The starting design is a 115-residue nanobody that sits against the sulfur carrier subunit of molybdopterin synthase from Chloroflexota, using its three CDR loops and part of its framework. All structures and binding effects described here come from computation, and none has been measured.

Target sequence: MDDHINLTVEFYGTSRQAADTSQLNIEIPSDNSVLWSDITTTLLEKLPGLAGKVIEVGSGCLVSSYAINLNGRHFINQEKTAFKDGDVLIIVPSMAGG

Starting nanobody: QVQLQESGGGLVQAGGSLRLSCAASGSISSDSALTWYRQAPGKQREWVATMLSSGIALYASSVEGRFTLSRDNAKNTVYLQMNSLKPEDTAVYYCNLEQDLDEYWGQGTQVTVSS

Co-folded model of the target and the binder:
């Protein structure tokens, strides 16, 4: 049984500049699914440039000028989503603010 | 080095259609993404649509169902087909290419939708 969830986060627009990379593959210990808070913990450890620019520091919420598309299929409310192995989170700028 | 050239803008009546082109000269990498932004007078630049290198197209909710991205790889060109145009679509439309950490912008093309 695989005890890890492997995810890919892809950055577009100003989030790519904040991340200083186009994507990050992350591996989180879990046997079925992970939450947004698990993902942001790893993202801020590996890509500290996201803090305050893409991910709000205290709350861990996605900054409102961004949105996440899941697997290239649809935009999600990441705080209500359980992510599974192989998921690709695509972060793009949105209309909300600049 | 990449240069981008937008074309296809113009004046059109509400309900009409336009097709914008963004032609790229130079080398395009496999991790590239091409994005259309627009900016209306007195407003911030707004994301419209992105063509990922995989061929997947993503759209802002304000244009989804009306705008369609397509790509002609032989010409290094991405098209934005804009149907059912509304006066609020009036803006300068910019194409943007991202590859690795490099970013390239076109000069913009004006789209004006009259009522």
């Amino acid at each position: 049984m695989d005890d890890h969830i492997n995810l890919t986060v892809e950055f577009y627009g100003t989030s790519r500049q904040a991340a200083d990379t186009s994507q990050l593959n992350i591996e989180i210990p879990s046997d079925n699914s992970v939450l947004w808070s698990d993902i942001t913990t790893t993202l801020l450890e590996k890509l500290p440039g996201l803090a305050g620019k893409v991910i709000e520091v205290g709350s861990g919420c996605l900054v409102s000028s961004y949105a996440i598309n899941l697997n290239g299929r649809h935009f999600i409310n990441q705080e209500k989503t359980a992510f599974k192995d192989g998921d690709v989170l695509i972060i793009v700028p949105s209309m909300a603010g600049g | 080095q990449v240069q981008l050239q937008e074309s296809g803008g113009g004046l059109v009546q509400a309900g009409g259609s336009l097709r914008l082109s963004c032609a790229a000269s130079g080398s395009i990498s496999s991790d590239s993404a091409l994005t259309w932004y627009r900016q209306a007078p007195g407003k911030q630049r707004e994301w419209v649509a992105t063509m990922l290198s995989s061929g997947i197209a993503l759209y802002a909710s304000s244009v989804e169902g009306r705008f369609t991205l397509s790509r002609d790889n032989a010409k290094n060109t991405v098209y934005l087909q804009m149907n059912s145009l509304k006066p609020e679509d009036t803006a300068v439309y910019y194409c943007n290419l991202e590859q690795d950490l490099d970013e390239y912008w076109g000069q913009g093309t004006q789209v004006t939708v009259s009522s």

Residues are numbered sequentially along each chain, not by an antibody scheme. The binder's Ala33 in CDR1 and Leu52 in CDR2 both rest on the target's strand residue Tyr12. Further along CDR2, Ile56 lies against target Gly72 and Leu58 against Asn69. In the framework, Trp47 covers the target's Val92, Pro93 and Ser94, while Glu46 meets Met95.

CDR3 works around the target's helical Arg16. The binder's Glu98 touches that arginine and Gly13, hydrogen-bonding to the glycine's backbone. Binder Asp100 uses its own backbone to bond to Arg16, and Leu101 leans on the target's loop residues Asp20 and Thr21. Each step mutates the incumbent, meaning the best design so far, and is compared with it.

Step 1 is Tyr59His in CDR2, where the tyrosine only grazes the target's Phe75. The predicted effect on binding is about nil, so the starting design stays. Histidine brushes Phe75 just as lightly. So marginal a contact probably does little to distinguish one ring from the other.

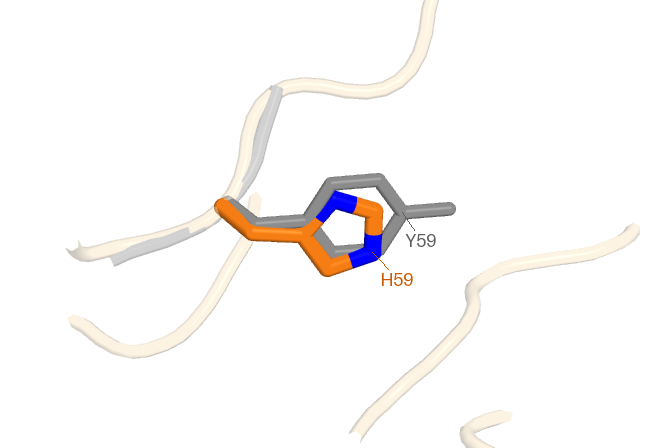
Tyr59His, with the old side chain in gray and the new in orange; target residues are blue in the close-ups, but none is near enough to appear here. Only one of the repeated predictions is pictured each time, with dashes for its possible hydrogen bonds; the text counts only contacts that most of the models share.

Step 2, Leu52Asn, changes the CDR2 leucine that rests on target Tyr12. The mutation is predicted to weaken binding and is dropped. The complex can no longer be modelled with confidence, so there are no new contacts to read. Asparagine is close to leucine in size but polar, and it probably makes a poorer partner for an aromatic ring.

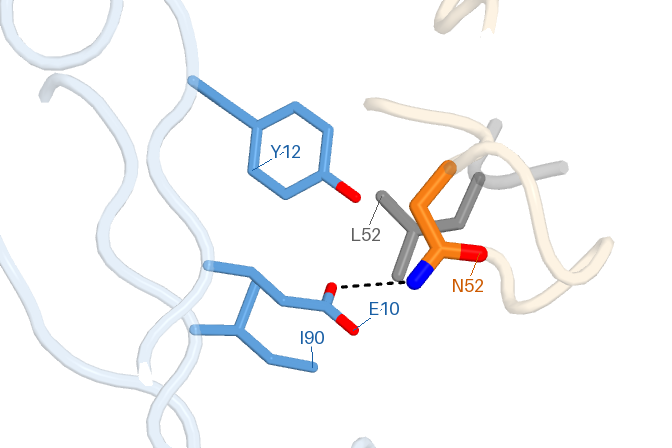
Leu52Asn beside the target's Glu10, Tyr12 and Ile90.

Step 3 is Ala57Pro, at a CDR2 position with no consistent hold on the target. The calculation suggests better binding, and this design becomes the incumbent. Proline makes no lasting contact either, so contacts do not explain the gain. Its ring restricts the backbone, however, and may steady the stretch that presents Ile56 and Leu58.

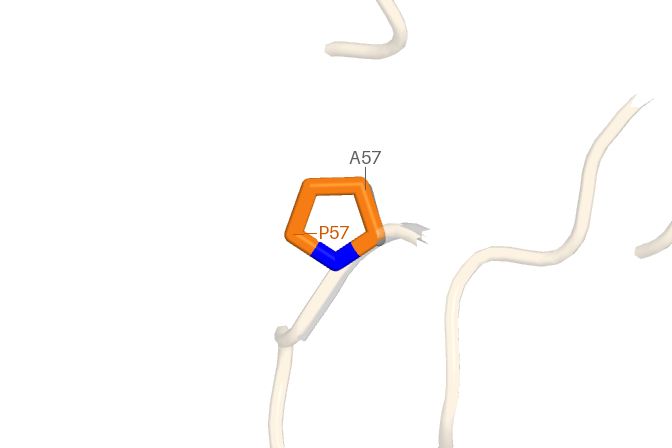
Ala57Pro, with no target residue close enough to be drawn.

Step 4 is Leu52Trp. In the incumbent, this leucine touches the target's Ile90 as well as Tyr12. Per the model, the mutation probably impairs recognition severely, and leucine stays. No reliable binding arrangement emerges. Tryptophan is hydrophobic but much bulkier, so together with the asparagine result this suggests that the site needs the right shape as well as nonpolar character.

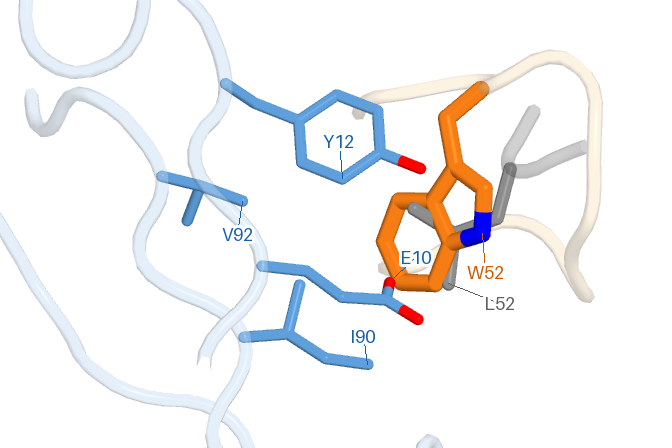
Leu52Trp with target Glu10, Tyr12, Ile90 and Val92.

Step 5, Glu98Asn, replaces the CDR3 glutamate that hydrogen-bonds to the backbone of target Gly13. The prediction is unfavorable, and the mutation is discarded. Asparagine keeps that bond, touches Arg16 and bonds to it through its own backbone. Elsewhere, though, binder Asp100 loses its backbone bond to Arg16, and Trp47 loses contact with Val92. The shorter, neutral side chain may shift how the binder sits, trading local gains for losses elsewhere.

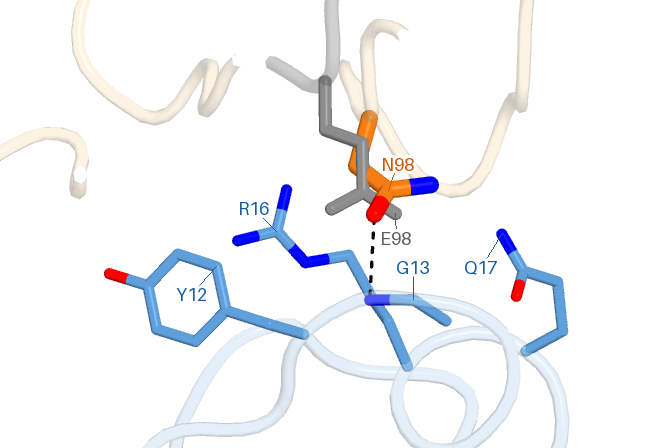
Glu98Asn among the target's Tyr12, Gly13, Arg16 and Gln17.

Step 6 is Ile56Met, at the CDR2 residue lying against target Gly72. It weakens predicted binding, so isoleucine remains. Methionine still reaches Gly72, and binder Glu98 even gains a salt bridge to Arg16, so the contacts do not account for the loss. Glycine exposes the target's backbone, and a compact, stiff isoleucine may fit that surface better than a flexible chain.

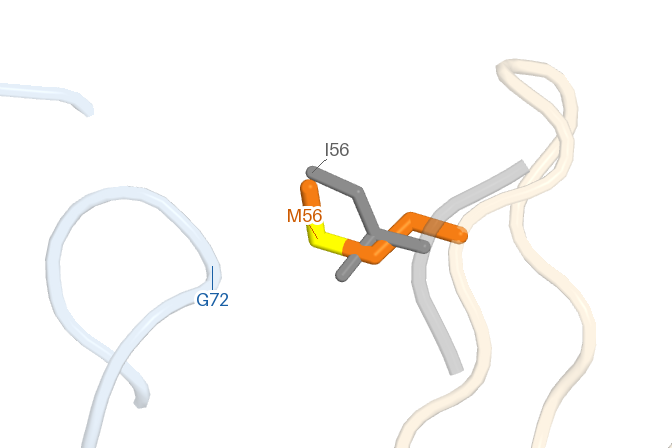
Ile56Met next to target Gly72.

Step 7, Asp100Phe, alters the CDR3 residue whose backbone bonds to target Arg16. The model suggests essentially unchanged binding, and the incumbent stands. Phenylalanine preserves the same bond. That an acid can give way to an aromatic ring at little cost suggests that the aspartate's charge contributes little, even with an arginine nearby.

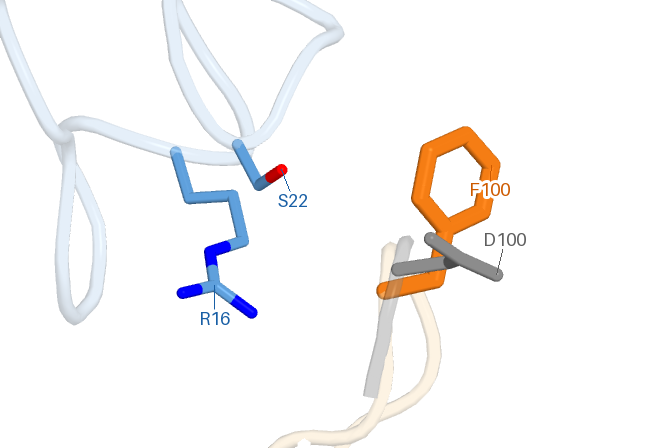
Asp100Phe with the target's Arg16 and Ser22.

Step 8 combines Leu34Met/Asp100Gly. Leu34 in CDR1 has no regular partner on the target, while Asp100 makes the backbone bond to Arg16. Per the model, the pair probably enhances recognition, and both mutations join Pro57 in the incumbent. Met34 also stays out of steady contact, and Gly100 keeps the bond. Glycine may let CDR3 adopt a more comfortable backbone geometry, or methionine may adjust the binder's internal packing. This step cannot divide the credit.

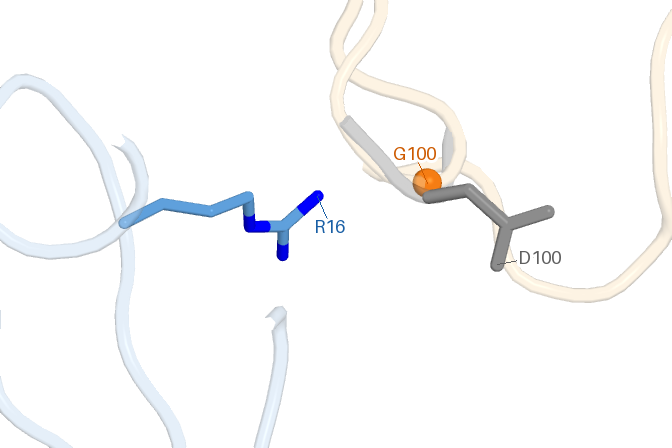
The Asp100Gly part of the pair, beside target Arg16.

Step 9 is Gly100Leu, which puts a side chain back on the residue bonding to target Arg16. The computed effect is unfavorable, and glycine is retained. The backbone bond survives, but leucine adds no contact. Aspartate, phenylalanine and leucine can all support this bond, so glycine's advantage over leucine plausibly lies in its small size or conformational freedom.

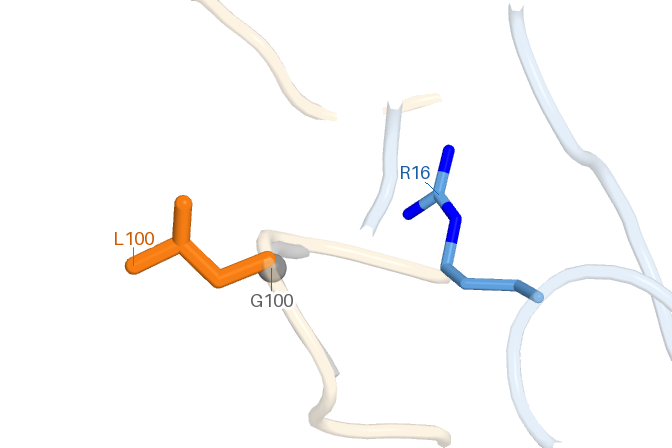
Gly100Leu near the target's Arg16.

Step 10 makes Gln99Lys/Leu101Phe in CDR3. Gln99 just skims target Arg16, whereas Leu101 now lies against Arg16, Asp20 and Thr21 and bonds through its backbone to Gln17. The pair greatly weakens predicted binding and is rejected. The model finds no trustworthy placement for the binder. Lysine brings positive charge near an arginine, and phenylalanine may crowd the leucine's site; either or both could be responsible.

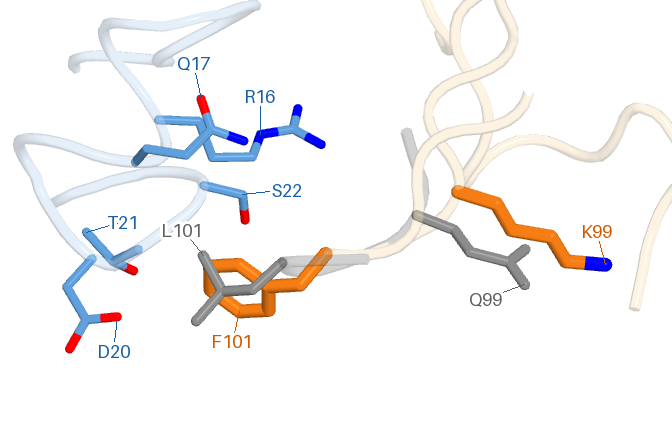
Gln99Lys/Leu101Phe with target Arg16, Gln17, Asp20, Thr21 and Ser22.

Step 11 is Ile56Thr/Pro57Gly in CDR2, changing the isoleucine on target Gly72 and the neighboring proline, which has no stable contact. The calculation suggests poorer binding, and neither mutation is kept. Thr56 still meets Gly72, and Gly57 finds no partner. Threonine offers less nonpolar surface and glycine loosens the backbone, but these possible costs cannot be separated here.

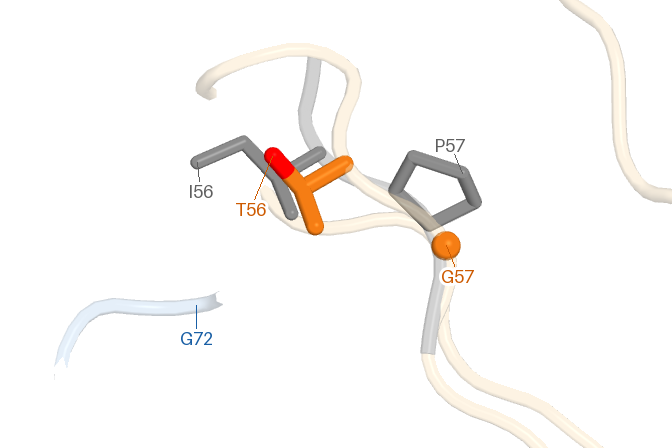
Ile56Thr/Pro57Gly alongside the target's Gly72.

Step 12, Ile56Leu, swaps the residue on target Gly72 for its isomer. Per the model, this probably impairs recognition, so Ile56 stays. Leucine keeps the contact and has the same size and similar hydrophobicity, which points to shape. Isoleucine branches right beside the backbone, unlike leucine or methionine. Threonine shares that branching but is smaller and polar, and it was tried only alongside another mutation.

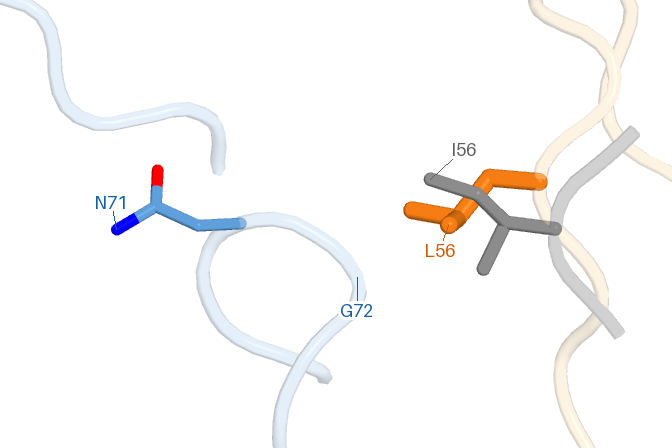
Ile56Leu with target Asn71 and Gly72.

Step 13 is Ala33His, at the CDR1 alanine touching target Tyr12. The predicted effect is unfavorable, and alanine is kept. Histidine maintains the contact, and the salt bridge from binder Glu98 to Arg16 appears again. The larger, more polar ring may fit less well against the tyrosine, although the contacts show no clear cause. As in step 6, a new salt bridge does not guarantee a better design.

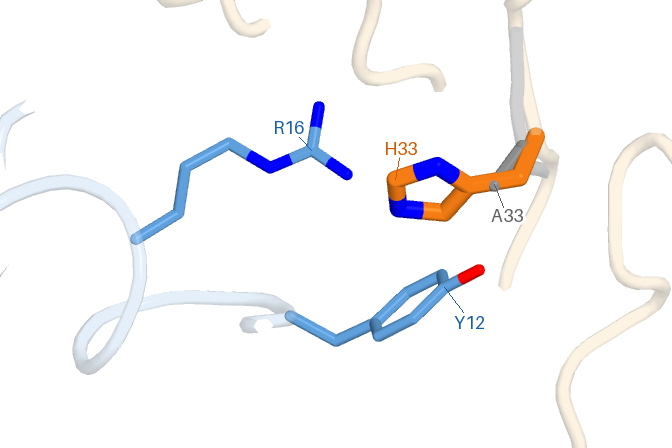
Ala33His with the target's Tyr12 and Arg16.

Step 14 pairs Leu52Met/Leu101Ile. The first leucine touches target Tyr12 and Ile90; the second touches Arg16, Asp20 and Thr21, with a backbone bond to Gln17. The pair is expected to weaken binding, and both leucines remain. Met52 keeps its partners, and binder Thr50 gains a contact with Tyr12. Ile101 holds Asp20 and Thr21 but loses Arg16 and the Gln17 bond. That retreat from the helix is a plausible cause, though methionine may also contribute.

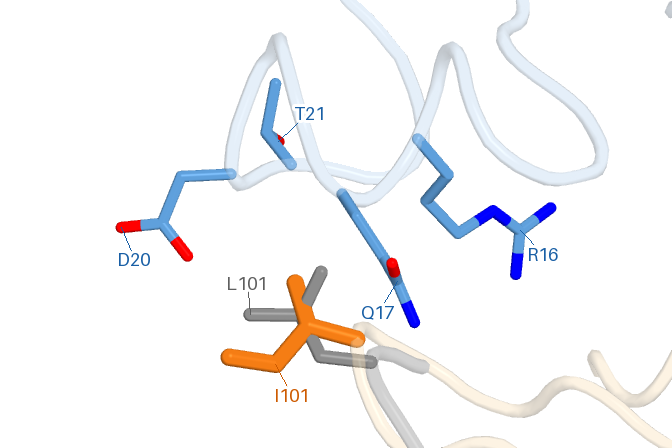
The Leu101Ile part of the pair, with target Arg16, Gln17, Asp20 and Thr21.

Step 15, Gly100Pro, again changes the CDR3 residue bonded through its backbone to target Arg16. The model suggests much poorer binding, and Gly100 stays. The predicted complex is too uncertain for its contacts to be interpreted. Proline lacks an amide hydrogen and permits few backbone angles, so it probably cannot take the conformation that this part of the loop needs.

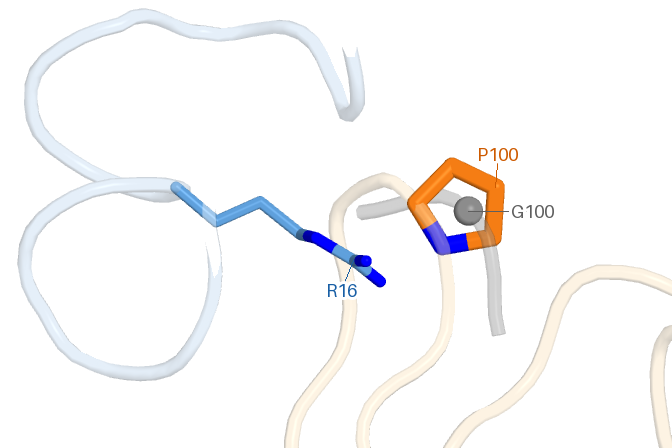
Gly100Pro beside target Arg16.

Step 16 is Leu101Pro, at the leucine spanning the target's Arg16, Gln17, Asp20 and Thr21. Per the model, recognition probably suffers badly, and the mutation is dropped. Proline retains only a faint touch on Asp20, and the neighboring Gly100 loses its bond to Arg16. The mutation seems both to remove a useful side chain and to distort the backbone around it.

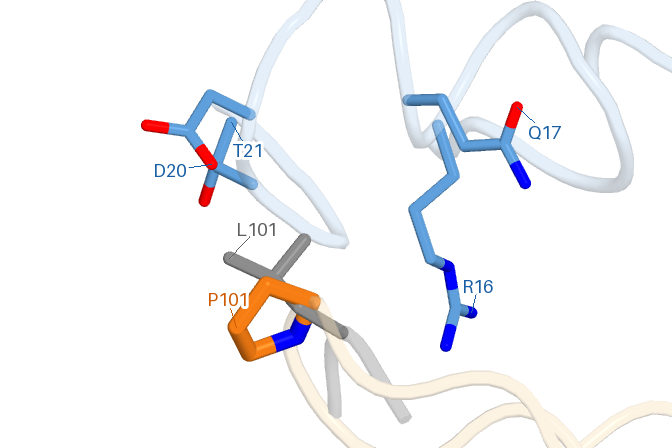
Leu101Pro with the target's Arg16, Gln17, Asp20 and Thr21.

Step 17 makes Leu58Phe in CDR2, where leucine rests against the target's strand residue Asn69. The prediction is strongly unfavorable, so leucine stays. The binder no longer settles into a dependable position. As with tryptophan at position 52, a larger, rigid aromatic group may not fit the space that leucine occupies.

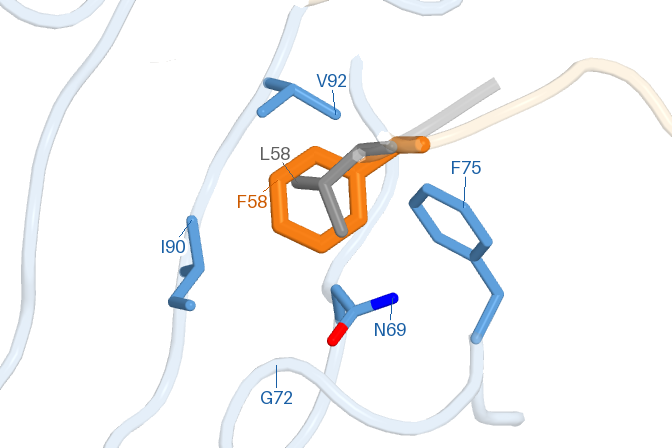
Leu58Phe among target Asn69, Gly72, Phe75, Ile90 and Val92.

Step 18, Pro57Ala/Gly100Asp, restores two starting residues while keeping Met34. Pro57 has no persistent contact, and Gly100 bonds to target Arg16. The pair sharply weakens predicted binding and is not adopted. Neither Ala57 nor Asp100 holds the target steadily, and binder Trp47 loses Val92 and Pro93. The binder's Asp31 now bonds to Arg16 through its backbone, Leu58 reaches Phe75 and Glu98 lies against Gly13. These scattered changes suggest a shifted binder, and Met34 alone evidently does not preserve the earlier gains.

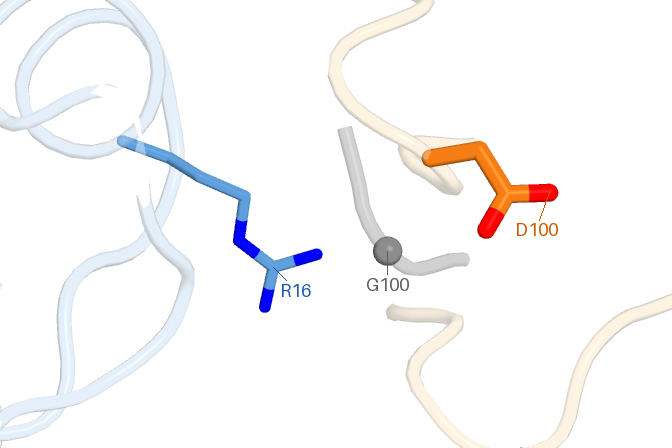
The Gly100Asp part of the pair, near target Arg16.

Step 19 is Ser53Pro, at a CDR2 serine that makes no sustained contact with the target. The calculation suggests better binding, and the mutation is carried forward. Pro53 now rests on Tyr12, joining the binder's Ala33 and Leu52. Proline rings often sit well against aromatic side chains, and this one may also stiffen the loop beside Leu52.

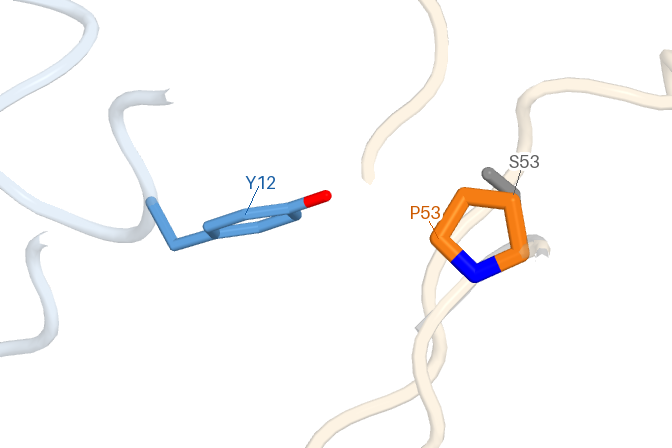
Ser53Pro next to the target's Tyr12.

The best design overall carries Leu34Met/Ser53Pro/Ala57Pro/Asp100Gly. Its predicted binding is far better than that of the start, and its interface is modelled with confidence.

Final nanobody: QVQLQESGGGLVQAGGSLRLSCAASGSISSDSAMTWYRQAPGKQREWVATMLPSGIPLYASSVEGRFTLSRDNAKNTVYLQMNSLKPEDTAVYYCNLEQGLDEYWGQGTQVTVSS

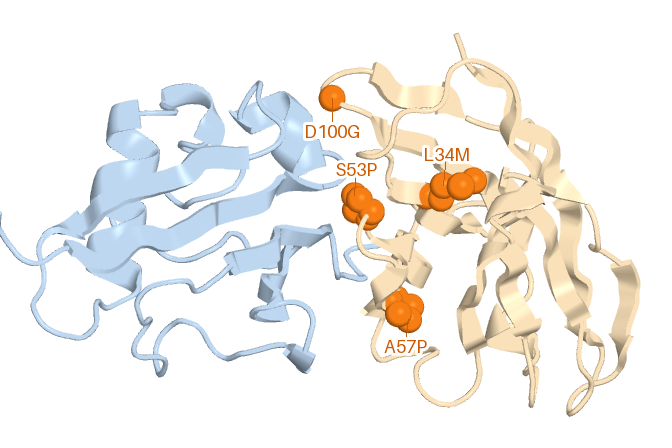
The whole final complex, with the target in pale blue, the binder in pale orange and the side chains that differ from the start as orange spheres.

On this target, the predictions favor compact, nonpolar side chains over the strands and the adjoining loop. Around target Tyr12, that means the binder's Ala33, Pro53 and Leu52, the last also reaching Ile90. Target Gly72 is best served by Ile56, with Leu58 spanning it and Asn69. Proline is favored at binder position 57, probably for its effect on loop shape. Framework Trp47 covers the target's Phe75, Val92 and Pro93, although it was never mutated, and the separate value of Met34 is unknown.

Near the target's helix, the predictions favor Glu98 to bond to the backbone of Gly13, Gly100 to offer its own backbone to Arg16, and Leu101 to lie across Arg16, Asp20 and Thr21. They argue against large aromatics at binder positions 52 and 58, asparagine at 52 or 98, histidine at 33, and even conservative replacements for Ile56. Proline depends on its setting: it improves predicted binding at 53 and 57 in CDR2, but is strongly disfavored at 100 and 101, where the CDR3 backbone itself meets the target.